# Mutational analysis of an antibody Fv against an Avibacterium PRD domain-containing protein

The binder covers a largely helical surface of a PRD domain-containing protein from Avibacterium, along with an adjoining loop. This surface mixes aromatic and aliphatic side chains with polar ones. The binder is an antibody Fv, and residues are numbered sequentially along each chain shown.

Target sequence: MRLQQQLTFLLQRKLIDEEIVQWMLHIRDHLHTQWHADVESPQVFMLFNHFAMALGRIKRGYAAHPLAQEILAEMQSAVVFPQVFQRHIELMQLIPLAIPDSEQTHFMANIYALSLSQPQILD

Starting design: VH: EVQLVESGGGLVQPGGSLRLSCAASGFNFDDYAMSWVRQAPGKGLEWVSVIIAFDTTYYADSVKGRFTISRHNSKNTLYLQMNSLRAEDTAVYYCARGWTLMDVWGQGTTVTVSS VL: DIVMTQSPSFLSASVGDRVTITCRASQGINDLFLAWYQQKPGKAPKLLIYAASFLQSGVPSRFSGSGSGTEFTLTISSLQPEDFATYYCQQGSFTQPPTFGQGTKLEIK

Predicted starting complex, target first:
């Protein structure tokens, strides 16, 4: 419900299009049914907002700078990083858009952050 | 158990057509990217095509315009329609689960293009 | 397309040997999208290593991967009879076609 309202707002502002709305709702259902995420949590809402905004700018033809190297190195050294990477691969296959490497660092970081509050998503 | 089983290979003349099938089982087929990868006799692996969510497709330059990847999600079946076949298309064709990482492979089906 | 070049193309070794296979990319790649596969004659490839250095489930610990940028290695620390196969490296991000090395055939001495 809260996600639908946010996606409608972003759509009305032309920051995303109807394709991105469909992709985001599909991602939510996947996280719920396959990762067992609490998709009504503030952490998942922030993750969804970040993903939708990123997809919008990528469709418009540009990409954010990559995550700072120090943060990326910390994430990659985590014991759970192999599981985070596998979840990232799953996520990328749900999105019919070529996501630049720089943007993928942010997607992975959001999955990692979610795993710290909801470790069951890595089970 | 995750399984992929290819079929439909055979002998075909240059300029001919052939349709390959891959039956998938043991996973949620709709949620995975599915690729075709081929291997010419005595040669290495060459990625051919992938289909991902929302039936978005990508092709190697060597097959663009001649090959069409598709799938039927309720039948858990991946297809490769190959048209305007050439001798250099002769290969074992593998169905694989994934796009940048192929974690499950079928046994392969052999396509021979020869006059 | 990014060209992946393996060396050596052919390697003869004995059971118990330590072997190393090198893979070089024609340009810098993201290490997270570097994988290694094993293929035995008449069989499909099998994933061994992903993200340059992580073992796929069920792969013996004698296999290891390392490297970054343009140069990557697969190492088998103590060769077993079942390890005689052809090995392929592969790169692929979600922004370019996956490409494979030409392969390294490892045979019993």
């Amino acid at each position: 419900m809260r996600l639908q309202q946010q996606l409608t707002f972003l759509l009305q502002r032309k920051l995303i299009d109807e394709e991105i709305v469909q992709w985001m709702l599909h991602i939510r259902d996947h996280l719920h049914t396959q990762w067992h995420a609490d998709v009504e949590s503030p952490q998942v809402f922030m993750l969804f907002n970040h993903f939708a905004m990123a997809l919008g700018r990528i469709k418009r033809g540009y990409a954010a700078h990559p995550l700072a190297q120090e943060i990326l190195a910390e994430m990659q050294s985590a014991v759970v990083f192999p599981q985070v990477f596998q979840r990232h691969i799953e996520l990328m296959q749900l999105i019919p858009l070529a996501i630049p490497d720089s943007e993928q660092t942010h997607f992975m970081a959001n999955i990692y952050a979610l795993s710290l509050s909801q470790p069951q998503i890595l089970d | 158990e995750v399984q992929l089983v290819e079929s439909g290979g055979g002998l075909v003349q240059p300029g001919g057509s052939l349709r390959l099938s891959c039956a998938a089982s043991g996973f949620n087929f709709d949620d995975y990217a599915m690729s075709w990868v081929r291997q010419a006799p005595g040669k290495g692996l060459e990625w051919v095509s992938v289909i991902i969510a929302f039936d978005t497709t990508y092709y190697a330059d060597s097959v663009k315009g001649r090959f069409t990847i598709s799938r039927h999600n309720s039948k858990n079946t991946l297809y490769l329609q190959m048209n305007s076949l050439r001798a250099e298309d002769t290969a074992v064709y593998y169905c694989a689960r994934g796009w940048t990482l192929m974690d499950v492979w079928g046994q392969g089906t052999t396509v021979t293009v020869s006059s | 397309d990014i060209v992946m070049t393996q060396s050596p193309s052919f390697l003869s070794a004995s059971v118990g040997d330590r072997v190393t296979i090198t893979c070089r990319a024609s340009q810098g790649i993201n290490d997270l999208f570097l994988a290694w596969y094993q293929q035995k004659p008449g069989k499909a490839p099998k994933l061994l290593i992903y993200a340059a250095s992580f073992l796929q489930s069920g792969v013996p610990s004698r296999f290891s991967g390392s490297g970054s940028g343009t140069e990557f290695t697969l190492t088998i620390s103590s060769l077993q009879p079942e390890d005689f196969a052809t090995y392929y490296c592969q790169q692929g991000s979600f922004t370019q076609p996956p490409t494979f090395g030409q392969g390294t055939k490892l045979e019993i001495k």

Every structure and effect described here comes from computational prediction, and none is measured. Each variant is built on and compared with the reference, the best design up to that point, beginning with the starting design.

## Heavy-chain Asp31Asn

Heavy-chain Asp31, in CDR-H1, hydrogen-bonds to target His30 and lies against His30 and Leu94. Asp31Asn is predicted to render the binder far less potent at binding the target. The variant has no reliably modelled binding mode. Asparagine keeps the size but removes the charge, which suggests that the carboxylate matters beside the target's histidines.

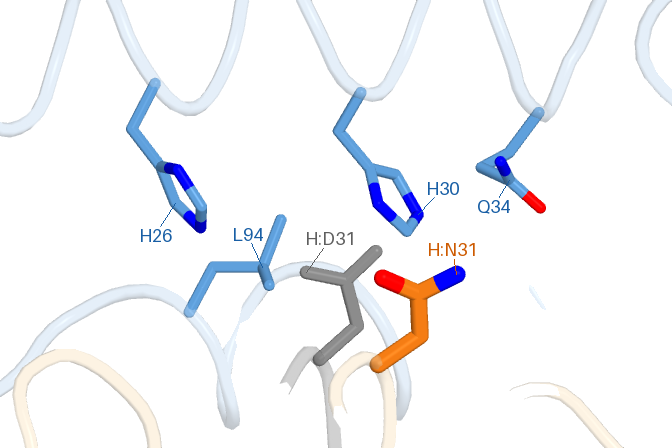
Heavy-chain Asp31Asn near target His26, His30, Gln34 and Leu94, with the old side chain gray, the new one orange and target residues blue. Only one of the repeated predictions is pictured each time, with dashes for its possible hydrogen bonds; the discussion ignores those that don't recur across predictions.

## Heavy-chain Phe54Gly

Heavy-chain Phe54, in CDR-H2, rests against target Trp23, His26 and Pro96. When it becomes glycine, predicted binding drops sharply. The complex can no longer be modelled with confidence, probably because nothing replaces the aromatic ring against these three cyclic side chains.

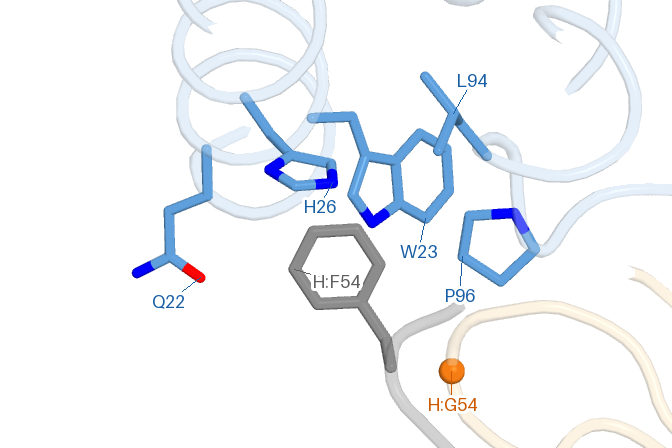
Heavy-chain Phe54Gly with target Trp23, His26 and Pro96.

## Heavy-chain Gly98Asn

Heavy-chain Gly98, in CDR-H3, only grazes target Gln93. The Gly98Asn variant is predicted to bind more strongly than the reference, and replaces it. Asn98 packs against Gln93 and hydrogen-bonds to it, while light-chain Tyr50 loses contact with target Gln86. Amides can both donate and accept hydrogen bonds, so this new pairing plausibly accounts for the gain.

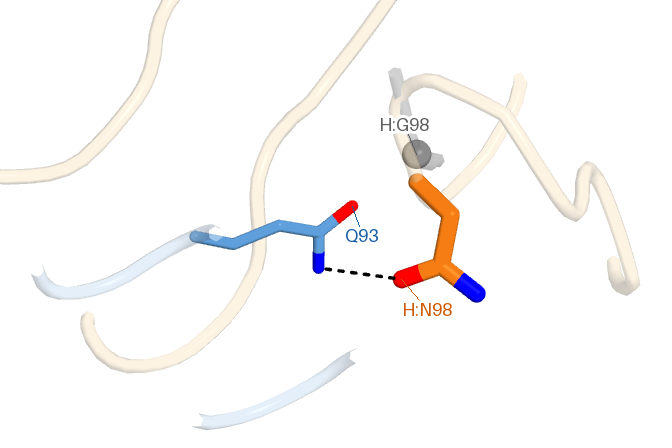
Heavy-chain Gly98Asn with target Gln93.

## Heavy-chain Tyr32Arg and light-chain Phe94Tyr

Heavy-chain Tyr32, in CDR-H1, has no persistent target contact, whereas light-chain Phe94, in CDR-L3, lies against target Ile89, Met92 and Gln93. For Tyr32Arg with Phe94Tyr, the model indicates improved binding, and both mutations enter the reference.

Arg32 only brushes target Glu90 and Gln93, and Tyr94 contacts target Met92 and Gln104. Heavy-chain Asp31 gains a hydrogen bond to target His26 but stops packing against His30, and light-chain Leu32 loses target Phe81. A positive charge near Glu90 or a more polar ring near Gln104 could help, but neither mutation can be credited separately.

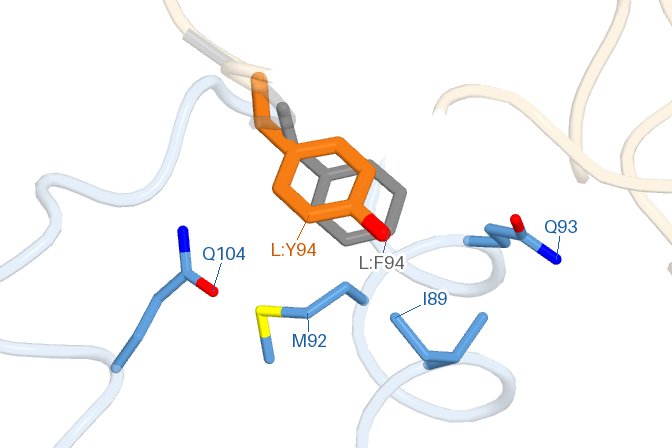
Light-chain Phe94Tyr with target Ile89, Met92, Gln93 and Gln104.

## Light-chain Tyr94Gly and Thr95Val

In CDR-L3, light-chain Tyr94 contacts target Met92 and Gln104, and light-chain Thr95 contacts target Ala98. Under Tyr94Gly with Thr95Val, the interaction is expected to be strongly disfavoured.

Gly94 makes only glancing contacts, and Val95 meets target Pro100. The heavy chain also shifts, losing the hydrogen bond from Asn28 to target Gln34 and the backbone bond from Ala53 to target Gln93. Removing the ring from Met92 is a plausible cause, although the two mutations are not separated.

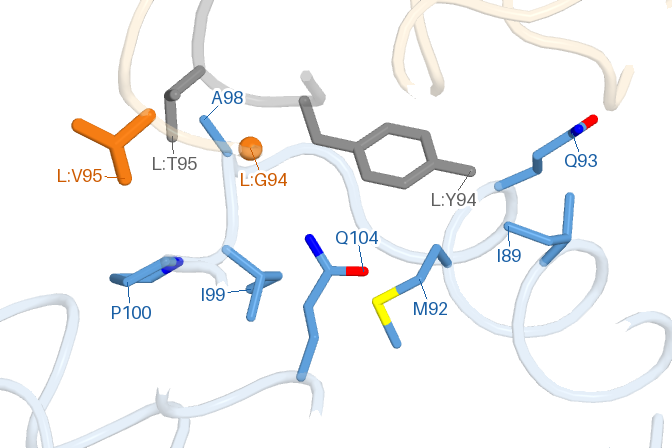
Light-chain Tyr94Gly and Thr95Val with target Met92, Ala98, Pro100 and Gln104.

## Heavy-chain Tyr58Asn

Heavy-chain Tyr58, in CDR-H2, makes marginal contact with target Pro96. With Tyr58Asn, computed binding comes out weaker than for the reference. Asn58 has no lasting target contact, and a backbone hydrogen bond to target Gln93 is lost at heavy-chain Trp99 and gained at heavy-chain Ala33. These changes do not clearly explain the decline, so the tyrosine may act indirectly.

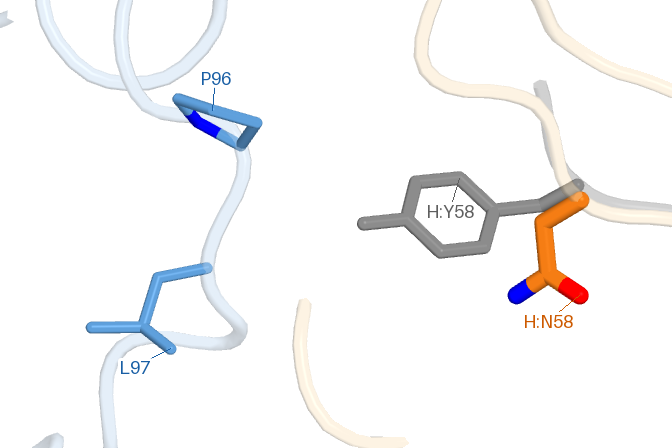
Heavy-chain Tyr58Asn with target Pro96 and Leu97.

## Heavy-chain Ala33Gly

Heavy-chain Ala33, in CDR-H1, packs against target Gln93. Ala33Gly renders the binder more potent in the prediction and is carried forward. Gly33 hardly reaches Gln93, but heavy-chain Ile52 now packs against that residue, and light-chain Ser93 gains a hydrogen bond to target Asp101. Removing the methyl group may let Gln93 settle better among the heavy-chain loops.

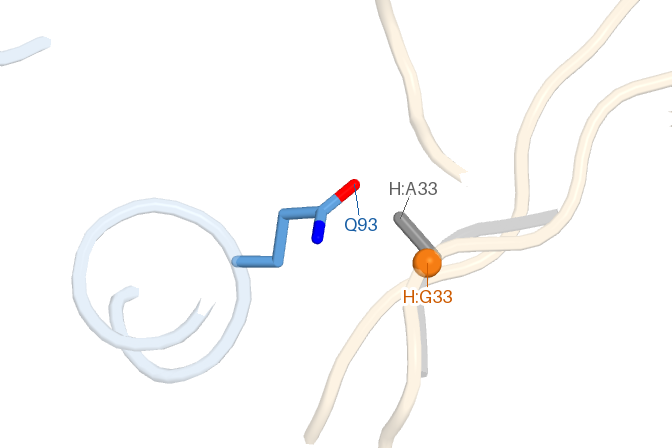
Heavy-chain Ala33Gly with target Gln93.

## Heavy-chain Gly33Thr

Heavy-chain Gly33 sits at the edge of contact with target Gln93. If it is changed to threonine, predicted binding falls steeply. No dependable complex emerges. A branched side chain probably crowds Gln93, in keeping with the preference for glycine over alanine.

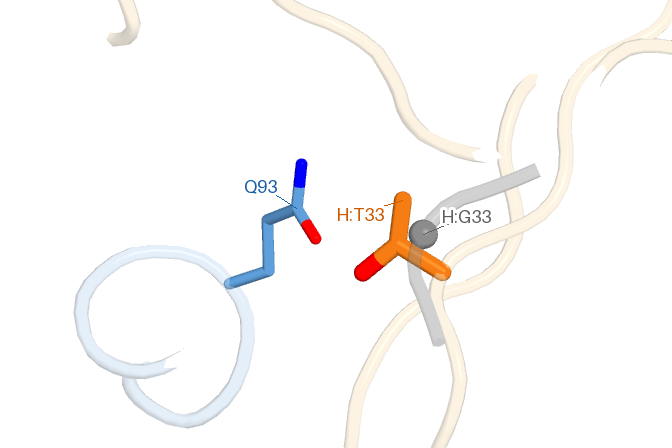
Heavy-chain Gly33Thr with target Gln93.

## Heavy-chain Ala53His

Heavy-chain Ala53, in CDR-H2, forms a backbone-to-backbone hydrogen bond with target Gln93 and touches target Leu94. The Ala53His variant is predicted to bind much more weakly than the reference.

His53 keeps both interactions and adds packing and a hydrogen bond with target His26. However, light-chain Ser93 loses its bond to target Asp101, and light-chain Tyr94 loses contact with target Gln93. The local contacts do not explain so large a decline, though the bulkier residue may disturb the seating of the whole Fv.

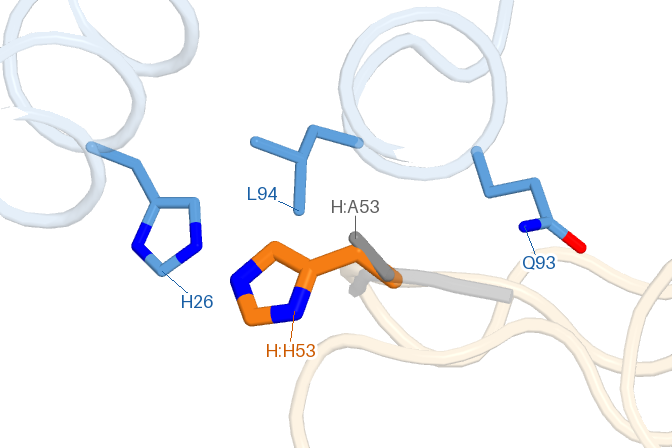
Heavy-chain Ala53His with target His26, Gln93 and Leu94.

## Heavy-chain Gly33Ala and light-chain Leu32Trp

Heavy-chain Gly33 grazes target Gln93, and light-chain Leu32, in CDR-L1, lies against target Phe81, Phe85 and Met108. For Gly33Ala with Leu32Trp, the model indicates impaired binding.

Trp32 gives up Phe81, reaches target Met75, Gln104 and Thr105, and hydrogen-bonds to target Gln76. Ala33 packs against Gln93 and bonds to it through the backbone, but heavy-chain Ile52 and Asn98 stop packing there, and heavy-chain Trp99 loses its backbone bond. Renewed crowding of Gln93 is a possible cause, which this variant alone cannot establish.

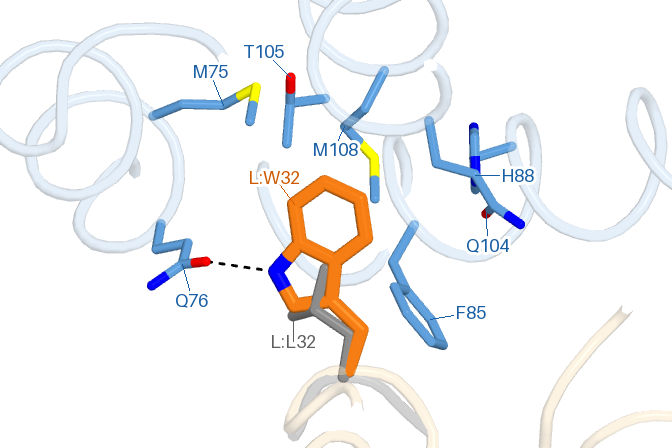
Light-chain Leu32Trp with target Met75, Gln76, Phe85, Gln104 and Met108.

## Heavy-chain Phe54Gly on the updated reference

Heavy-chain Phe54 still rests against target Trp23, His26 and Pro96. Under Phe54Gly, the interaction is again expected to be strongly disfavoured. The model finds no convincing placement, so the mutations adopted elsewhere apparently cannot compensate for the missing ring.

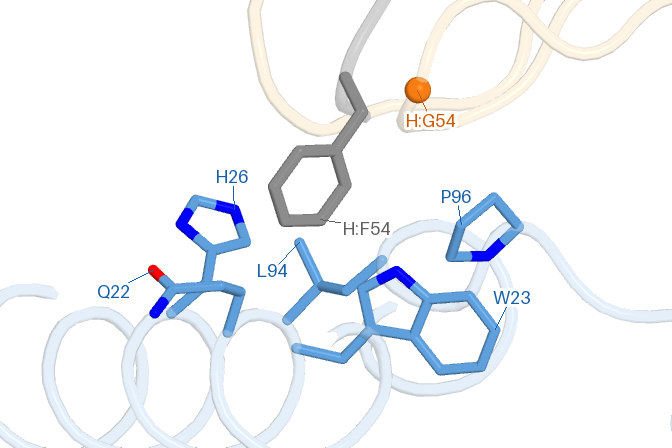
Heavy-chain Phe54Gly with target Gln22, Trp23, His26, Leu94 and Pro96.

## Heavy-chain Phe54Ser

Serine now replaces heavy-chain Phe54 opposite target Trp23, His26 and Pro96. With Phe54Ser, computed binding comes out far weaker than for the reference, again without a reliable complex. Since serine behaves like glycine, lost ring packing is a likelier cause than glycine's backbone flexibility.

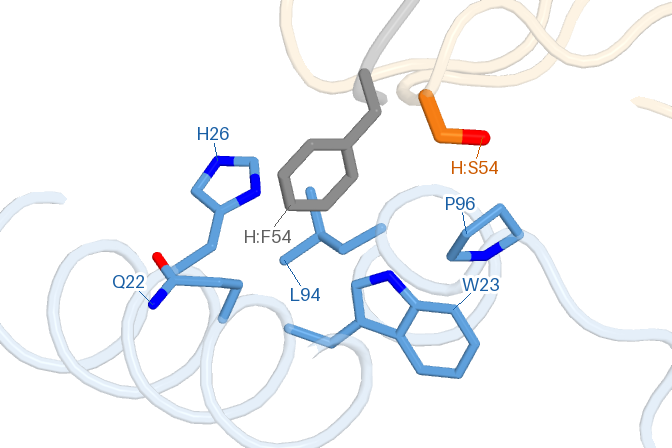
Heavy-chain Phe54Ser with target Trp23, His26 and Pro96.

## Light-chain Leu32Trp

Light-chain Leu32 contacts target Phe81, Phe85 and Met108. On its own, Leu32Trp leaves the binder's predicted potency about the same, and the reference keeps leucine.

Trp32 retains Phe85 and Met108, adds target Gln104 and Thr105, and hydrogen-bonds to target Gln76. These gains may be offset by the loss of Phe81 and of the bond between light-chain Ser93 and target Asp101. The result points to heavy-chain Gly33Ala as the likely liability in the earlier pair.

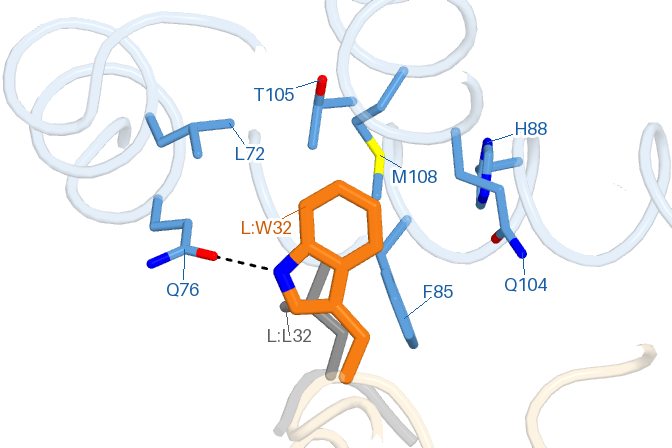
Light-chain Leu32Trp with target Gln76, Phe85, Gln104, Thr105 and Met108.

## Light-chain Ala51Tyr

Light-chain Ala51, in CDR-L2, touches target Phe85 only lightly. When it becomes tyrosine, predicted binding goes down sharply. The binder cannot be placed with confidence. Several binder side chains already surround Phe85, so there is probably no room for another ring.

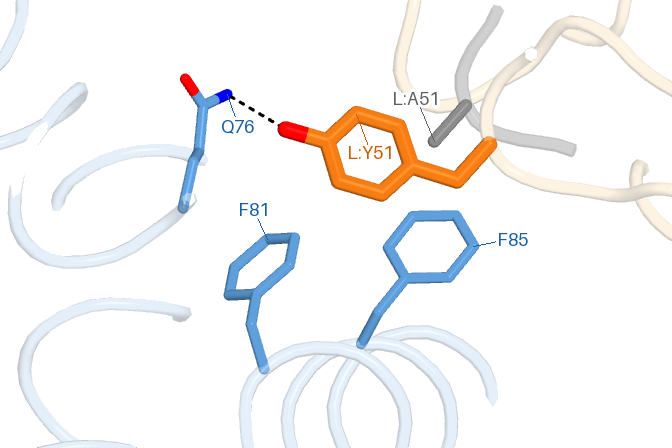
Light-chain Ala51Tyr with target Gln76, Phe81 and Phe85.

## Light-chain Phe33Arg

Light-chain Phe33, in CDR-L1, lies against target Phe85 and Gln104. The Phe33Arg variant is predicted to bind more weakly than the reference.

Arg33 forms a salt bridge with target Asp101 and a hydrogen bond to Gln104, but leaves Phe85. Heavy-chain Leu101 also loses target Phe85 and Ile89, and light-chain Asn30 loses its bond to Asp101. The new polar contacts appear not to repay the lost hydrophobic packing.

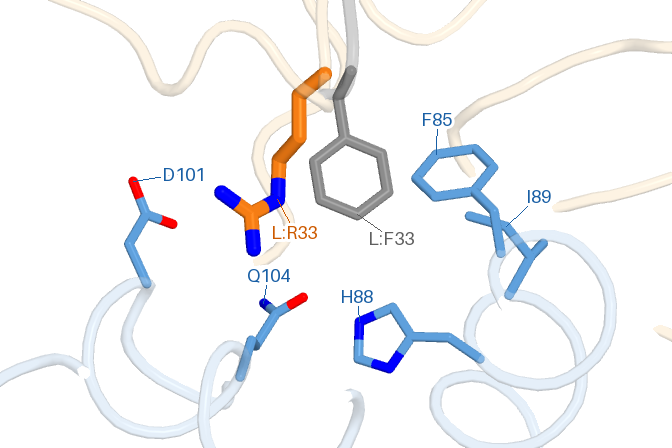
Light-chain Phe33Arg with target Phe85, Ile89, Asp101 and Gln104.

## Heavy-chain Phe54Trp

Tryptophan replaces heavy-chain Phe54 against target Trp23, His26 and Pro96. The model indicates essentially unaltered binding, and phenylalanine stays in the reference.

Trp54 preserves these contacts, reaches target Gln22 and hydrogen-bonds to the backbone of target Leu94, while light-chain Ser93 loses its backbone bond to target Gln104. Together with glycine and serine, this suggests that the site needs a large ring but gains little from enlarging it further.

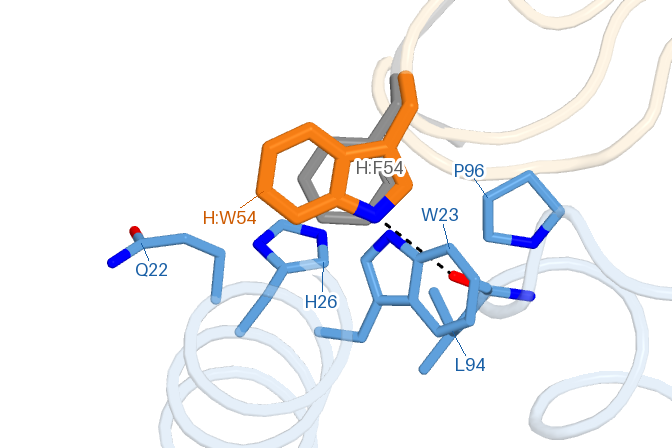
Heavy-chain Phe54Trp with target Gln22, Trp23, His26, Leu94 and Pro96.

## Heavy-chain Asn98Ala and light-chain Asn30Lys

Heavy-chain Asn98 packs against and hydrogen-bonds to target Gln93, and light-chain Asn30, in CDR-L1, does the same with target Asp101. Under Asn98Ala with Asn30Lys, the interaction is expected to be strongly disfavoured.

Both hydrogen bonds disappear. Ala98 scarcely reaches Gln93, and Lys30 touches Asp101 without forming a salt bridge. Heavy-chain Asn28, Ile52 and Leu101 also lose target interactions. A cost from Asn98Ala would fit the earlier gain from Gly98Asn, but its share of the decline is unresolved.

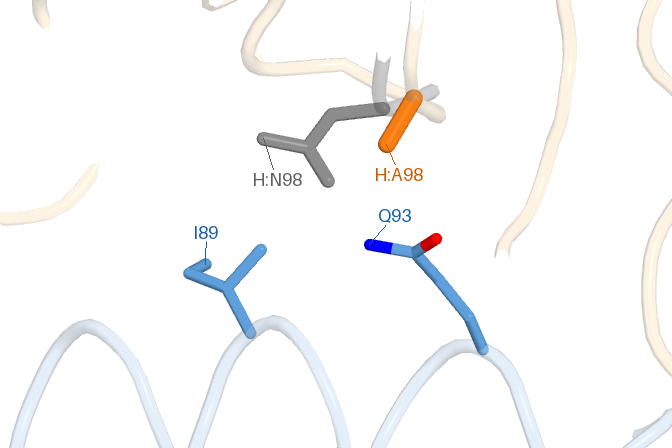
Heavy-chain Asn98Ala with target Ile89 and Gln93.

## The best design and what the target favours

The best design carries heavy-chain Tyr32Arg, Ala33Gly and Gly98Asn with light-chain Phe94Tyr. Its interface is modelled with confidence, and its predicted binding is far stronger than that of the starting design.

Final design: VH: EVQLVESGGGLVQPGGSLRLSCAASGFNFDDRGMSWVRQAPGKGLEWVSVIIAFDTTYYADSVKGRFTISRHNSKNTLYLQMNSLRAEDTAVYYCARNWTLMDVWGQGTTVTVSS VL: DIVMTQSPSFLSASVGDRVTITCRASQGINDLFLAWYQQKPGKAPKLLIYAASFLQSGVPSRFSGSGSGTEFTLTISSLQPEDFATYYCQQGSYTQPPTFGQGTKLEIK

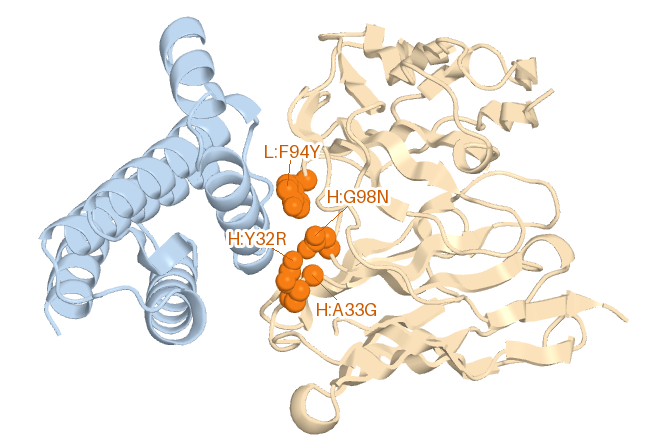
The whole final complex, with the target pale blue, the binder pale orange and side chains that differ from the start as orange spheres.

The predictions favour a binder that gives target Gln93 both room and hydrogen-bonding partners: glycine at heavy-chain 33, asparagine at heavy-chain 98, and the backbones of heavy-chain Ala53 and Trp99. Nearby, they favour an aromatic ring at heavy-chain 54 against target Trp23, His26 and Pro96, aspartate at heavy-chain 31 beside the target's histidines, and retention of heavy-chain Tyr58.

Around target Phe85, the preference is for hydrophobic packing, supplied by light-chain Phe33, leucine or tryptophan at light-chain 32, and heavy-chain Leu101. The best design also keeps a ring at light-chain 94 against target Met92 and neutral hydrogen-bond donors at light-chain 30 and 93 facing target Asp101, although these roles are not tested singly.

The predictions argue against larger side chains at heavy-chain 33 and 53 or light-chain 51, small ones at heavy-chain 54, loss of the charge at heavy-chain 31, and trading the packing on target Phe85 for a salt bridge.